Student: The target is a GCN5-like N-acetyltransferase.

Target sequence: MTETRVHELETEEEWVAAFPVLNQLRTHLDEESYLDYLREMTAEGYRFFAVSVDDEIVSLAGVGVQVNMYYGRHVWVYELVTDADHRSAGHGSKLLSFVEDWAEVNNCELVALSSGLQREDAHRFYEERAGMERASYVYKQPLK

Starting binder: SLQRYIDLFRALVKDEKAYLAVRQLNAAELEKLVKVARALATPSQGRYVRVVEKMYERTKAEEAQ

Computed backbone of the complex, before any changes:
């Protein structure tokens, strides 16, 4: 029997094991910079969850609880990625459902994320499979 | 025993990390936890009941396949 579980990644050894999957989303990072970001983000409340099948990490979600005036207390999904060899098997849906339940346990009003304009498959997933709505535009201004 | 599920519900209310342990329960175990949650939850604890109920329905559906 295939064993599928959702679990939290809390040690640097676990983070290193997740890097090959995370790197598929954050292709510009090397392992050193990835670990540096994780140390800083987790110090500020970032939580890192995984779906594993037979002890192989196949999908990842990085999240944090945020509070602001327009969404109230909510969860922001910073990373949501499924290993290329395991896509279309429902792992992303399972993990997003987990995040929604986790957000409710944490007394949050909603779950929100942004997705790059070029990520058309992700947009279809969020809107058609996950039932999420497009809410706003994200504008950025480089300073360096 | 029923005490196991009482303890799990009380842990869930106090510490969100208990959610990961609850997530690993099978449908039969979750059914018992739902009954305990409904019996023990205060009015302010409704979100915990809803989460356990959703987990039960999802897990029951998965096991039926």
């Amino acid at each position: 029997m295939t064993e599928t579980r959702v679990h939290e990644l809390e040690t640097e050894e676990e983070w290193v094991a997740a890097f090959p999957v995370l790197n598929q989303l954050r292709t510009h990072l090397d392992e050193e910079s990835y670990l540096d970001y994780l140390r800083e983000m987790t110090a500020e409340g970032y939580r890192f969850f995984a779906v594993s099948v037979d002890d192989e990490i196949v999908s990842l979600a990085g999240v944090g609880v945020q509070v602001n005036m327009y969404y109230g207390r909510h969860v922001w999904v910073y990373e949501l990625v499924t290993d290329a060899d395991h896509r279309s098997a429902g792992h992303g849906s399972k993990l997003l459902s987990f995040v929604e339940d986790w957000a409710e346990v944490n007394n949050c009003e909603l779950v929100a994320l942004s997705s790059g304009l070029q990520r058309e498959d992700a947009h279809r997933f969020y809107e058609e499979r996950a039932g999420m709505e497009r809410a706003s535009y994200v504008y950025k201004q480089p300073l360096k | 025993s029923l005490q196991r599920y009482i303890d799990l519900f009380r842990a869930l209310v106090k510490d969100e990390k208990a959610y990961l342990a609850v997530r690993q329960l099978n449908a039969a175990e979750l059914e018992k936890l739902v009954k305990v949650a409904r019996a023990l939850a205060t009015p302010s604890q409704g979100r915990y009941v809803r989460v356990v109920e959703k987990m039960y329905e999802r897990t029951k559906a998965e096991e039926a396949q």

Tutor: All the structures and outcomes we discuss are computed predictions, not laboratory measurements.

Student: How does R47→S in the binder fare?

Tutor: It comes out behind in the prediction. The binder's R47, on helix 4, lies against target E104 and N107 and hydrogen bonds to the backbone of V105. With serine, which may be too short to reach that backbone, the binder has no reliable placement. The starting design remains the current lead.

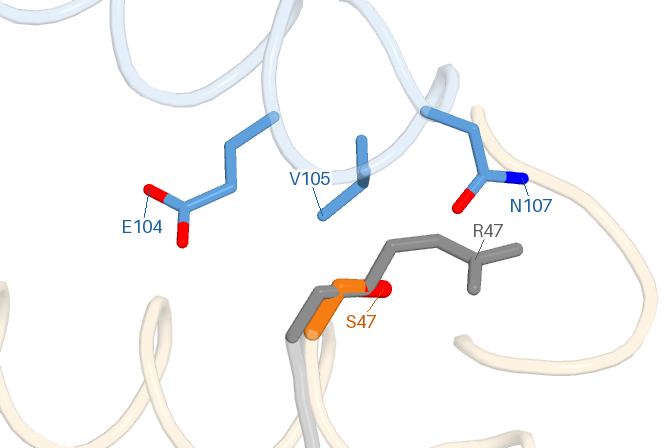
Binder change R47→S beside target E104, V105 and N107, with the old side chain gray, the new one orange and target residues blue. Dashes in these pictures mark polar contacts in a single prediction; some don't hold up in repeat predictions, and the text doesn't count them.

Student: What about K17→Y?

Tutor: That is a predicted loss. K17, on binder helix 2, forms salt bridges with target E8 and E10, though it also sits near the target's own positively charged R47. Tyrosine cannot form salt bridges, which may be why the binder's position becomes uncertain.

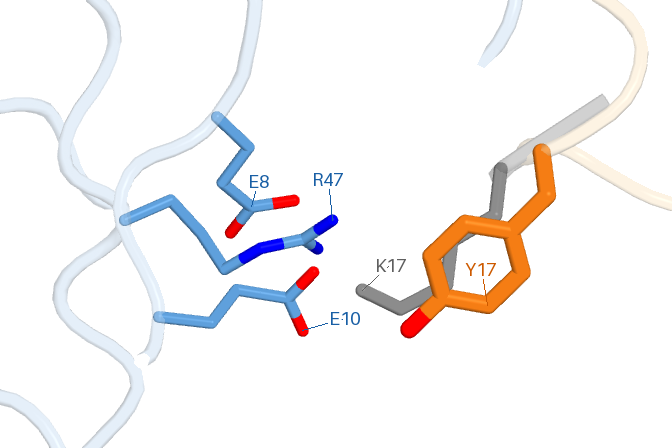
K17→Y, shown with target E8, E10 and R47.

Student: And E16→Q + K17→N + R50→W?

Tutor: This candidate falls behind the current lead, with no dependable binding arrangement. Each change removes a charge pairing: binder E16 with target R47, binder K17 with target E8 and E10, and binder R50 with target E104. Since they go together, the blame cannot be divided.

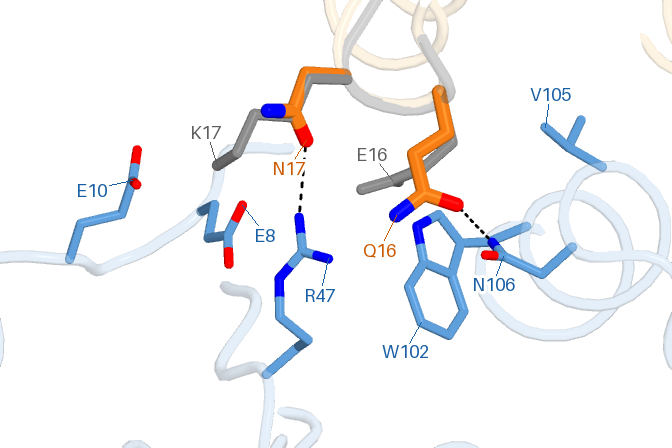
E16→Q + K17→N among target E8, E10, R47, W102, V105 and N106.

Student: What does K17→T do on its own?

Tutor: It gives a predicted loss and leaves the docking unresolved. A small polar residue fails to replace lysine, as the large aromatic one does, suggesting that the acidic patch at target E8 and E10 wants a long, positive side chain.

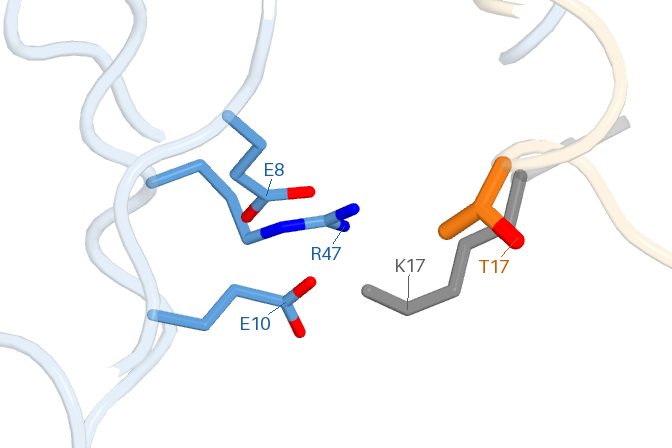
K17→T near target E8, E10 and R47.

Student: And E16→Q alone?

Tutor: It also comes out behind. E16, on binder helix 2, makes a salt bridge with target R47, and both rests against and hydrogen bonds to target W102. Glutamine has nearly the same shape, yet no convincing complex emerges, so the negative charge probably matters.

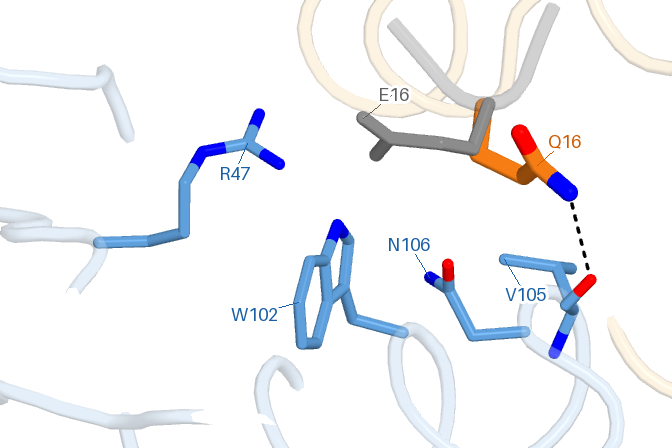
E16→Q with target R47, W102, V105 and N106.

Student: How does the binder respond to R47→L?

Tutor: With a predicted loss, and no trustworthy placement. Leucine offers a nonpolar surface, but its side chain cannot donate arginine's hydrogen bond to the target's V105 backbone. Taken with serine, it suggests a need for both reach and a donor.

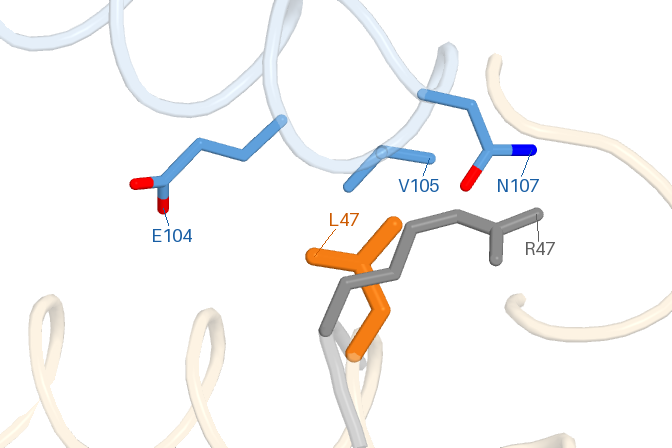
Binder R47→L next to target E104, V105 and N107.

Student: What happens with Y19→A + R47→Y + Y48→V?

Tutor: The candidate lands behind in the prediction. Binder Y19 lies against target F98, D101 and W102, while binder R47 and Y48 engage target V105. Shrinking the existing tyrosines and replacing the arginine could disturb all of this, but the new arrangement is too uncertain to read, and no change is isolated.

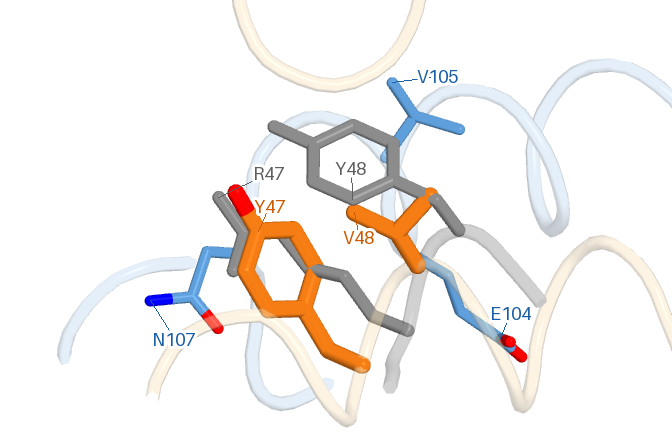
Binder R47→Y + Y48→V facing target E104, V105 and N107.

Student: Where does K54→L end up?

Tutor: Behind the current lead, which is still the starting design. K54, on binder helix 4, forms salt bridges with D101 and E104, a turn apart on a target helix. Leucine offers those acids no countercharge, a plausible reason why the binder finds no clear position.

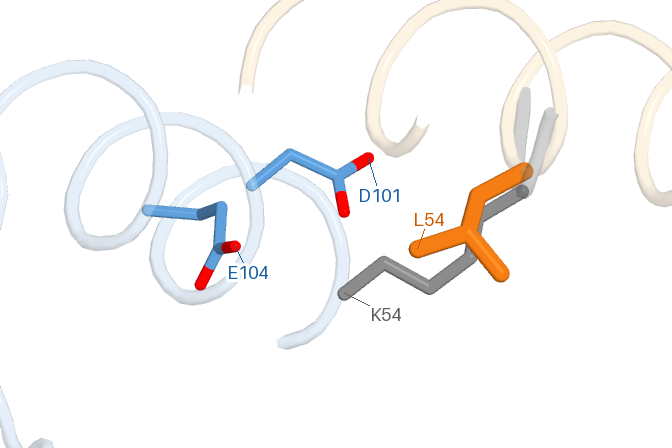
K54→L opposite target D101 and E104.

Student: What about Y19→L?

Tutor: That brings a large predicted gain and becomes the current lead. On binder helix 2, leucine keeps tyrosine's packing against target F98, D101 and W102 while giving up the hydrogen bond to D101. Binder E16 also loses its hydrogen bond to target W102. However, binder L20 now reaches target V6 and H7, and binder R23 reaches V6. The smaller side chain may let the helix settle against that target strand.

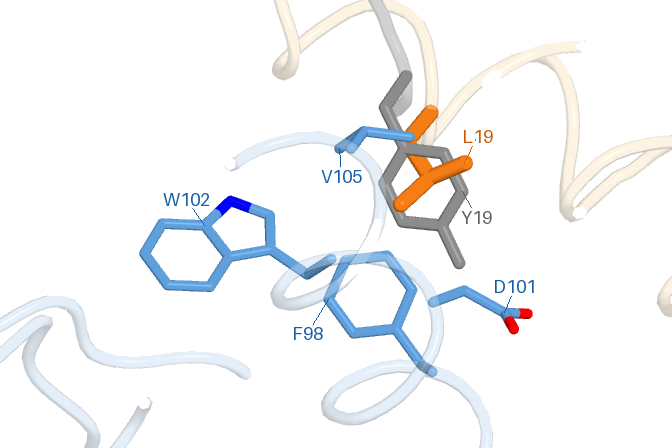
Y19→L amid target F98, D101, W102 and V105.

Student: With L19 carried forward, what does binder R47→K do?

Tutor: It comes out about level, so arginine stays. Lysine keeps the packing and backbone hydrogen bond at target V105, and trades packing against E104 and N107 for a hydrogen bond to N107. Elsewhere, binder E16 regains its hydrogen bond to target W102, and binder R58 leans on target S97. Either long, positive donor seems to serve.

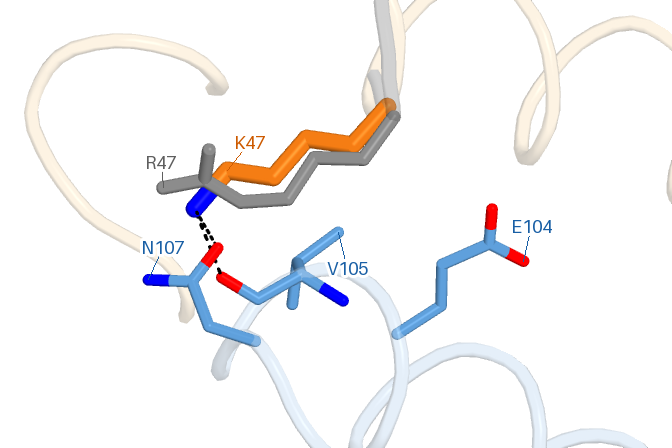
Binder R47→K alongside target E104, V105 and N107.

Student: And K17→R + Q24→A + R47→P?

Tutor: Together they give a predicted loss. Binder R17 pairs with target E10 but not E8, and A24 drops glutamine's contact with target R5. Binder P47 touches only target E104, losing N107 and the backbone hydrogen bond to V105. Proline can also disrupt a helix, making it a reasonable suspect, though this candidate cannot single it out.

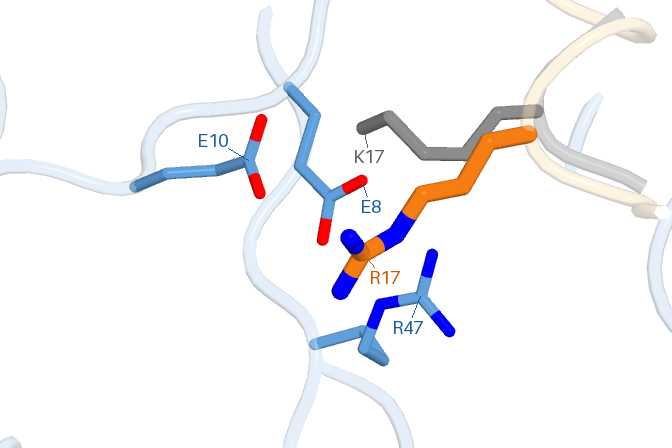
K17→R beside target E8, E10 and R47.

Student: How does L19→F compare?

Tutor: It comes out far behind in the prediction. Phenylalanine touches target F98, D101 and W102 as leucine does, adds V105, and restores binder E16's hydrogen bond to target W102. But binder L20 loses target V6 and H7, and binder R23 loses V6. This resembles the tyrosine arrangement, suggesting that an aromatic ring here props the helix away from the strand.

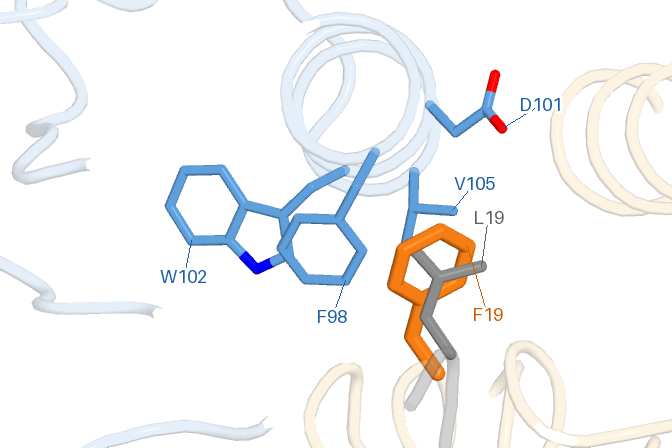
L19→F among target F98, D101, W102 and V105.

Student: What does R23→Y do?

Tutor: It comes out ahead and becomes the current lead. Arginine, on binder helix 2, rests against target V6. Tyrosine instead lies against target F98 and D101, hydrogen bonding to D101 and the F98 backbone. A ring with a polar tip appears to suit this partly aromatic, partly acidic surface. That seemingly outweighs the contacts lost between binder L20, Q24 and M55 and target F49, R5 and D101, respectively.

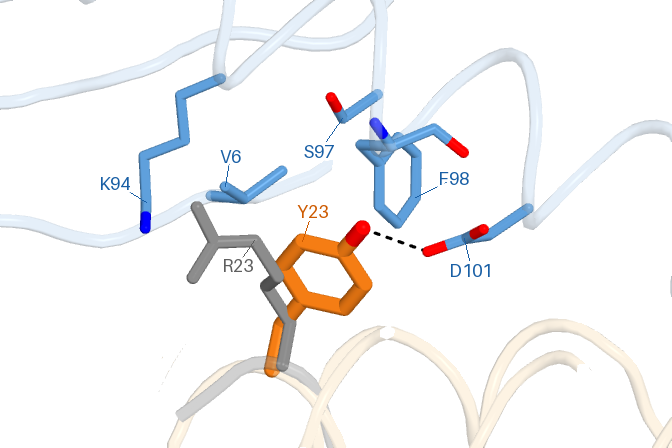
R23→Y with target V6, K94, S97, F98 and D101.

Student: Keeping L19 and Y23, what about K54→R?

Tutor: The prediction is essentially unchanged, and lysine stays. Arginine makes the same salt bridges with target D101 and E104. Set beside the loss with leucine, this suggests that positive charge matters more than which residue supplies it.

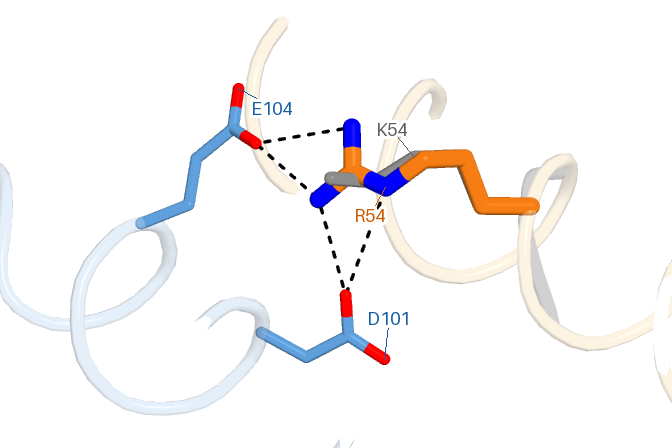
K54→R facing target D101 and E104.

Student: And E16→D + K17→R + M55→V?

Tutor: That is a predicted gain, and all three changes enter the current lead. Binder D16 keeps the salt bridge with target R47 and the packing against W102, adding hydrogen bonds to W102 and N106. Binder R17 holds target E10, lets go of E8 and stays near target R47. On helix 4, binder V55 just grazes target D101, where methionine has no stable contact in the preceding lead. Binder L20 also regains target F49, and binder E62 pairs with target K94. Aspartate's hydrogen bonds may contribute, but the credit belongs to the combination.

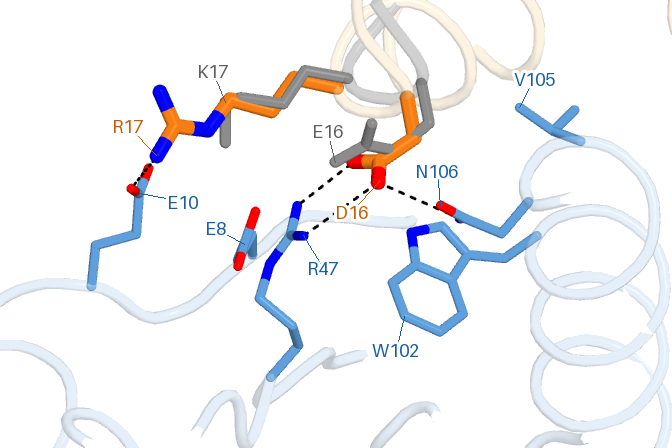
E16→D + K17→R near target E8, E10, R47, W102, V105 and N106.

Student: From there, how does R50→S fare?

Tutor: It roughly ties with the current lead and is not kept. The salt bridge from R50, on binder helix 4, to target E104 becomes a hydrogen bond. Charge seems dispensable here, perhaps because binder K54 already pairs with that glutamate.

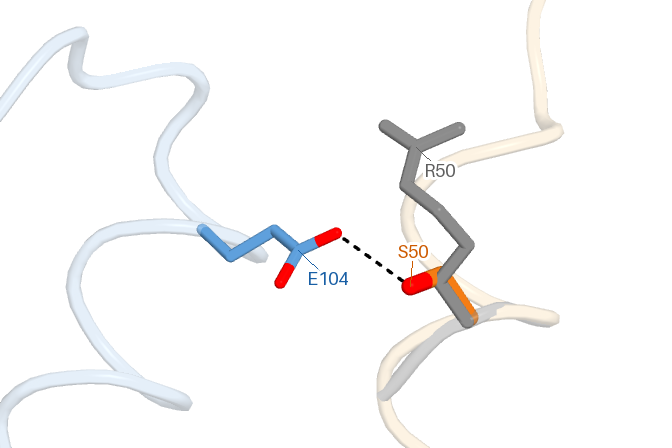
R50→S next to target E104.

Student: What about R50→H?

Tutor: It is level in the prediction too, so arginine remains. Histidine replaces the salt bridge with a hydrogen bond and packing against target E104. Polar side chains of quite different sizes appear acceptable here.

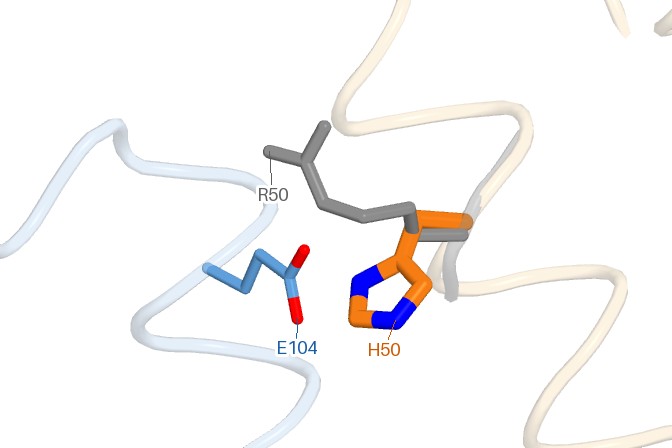
R50→H beside target E104.

Student: Which design is best overall?

Tutor: The one carrying E16→D + K17→R + Y19→L + R23→Y + M55→V, which comes out far ahead of the start, with a confidently predicted interface.

Final binder: SLQRYIDLFRALVKDDRALLAVYQLNAAELEKLVKVARALATPSQGRYVRVVEKVYERTKAEEAQ

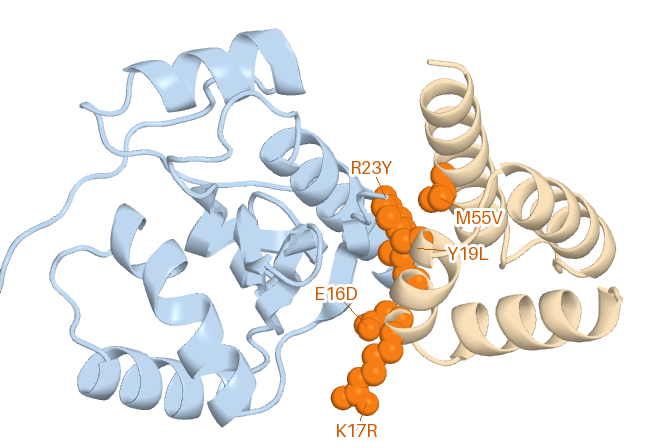
The whole final complex, with the target pale blue, the binder pale orange and side chains that differ from the start as orange spheres.

Student: So what does this target want from a binder?

Tutor: The predictions favor a snug nonpolar center bordered by complementary charges. On binder helix 2, that means leucine at 19 against target F98 and W102, L20 reaching target V6, H7 and F49, and tyrosine at 23 meeting target V6, F98 and D101. Beside them, they favor an acid at binder position 16 for target R47 and a long, positive residue at 17 for target E10.

On binder helix 4, they favor arginine or lysine at 47 for the target's V105 backbone, and at 54 for target D101 and E104. Position 50 tolerates several polar residues. Binder L12, Y48 and V51 cover target V105, while binder R58 and E62 pair with target D101 and K94, although these, like L20, are never varied alone.

The predictions argue against removing the charge at binder positions 16, 17 or 54, against short or nonpolar residues at 47, and against an aromatic ring at 19, where extra local contact seems to cost the neighboring residues their fit.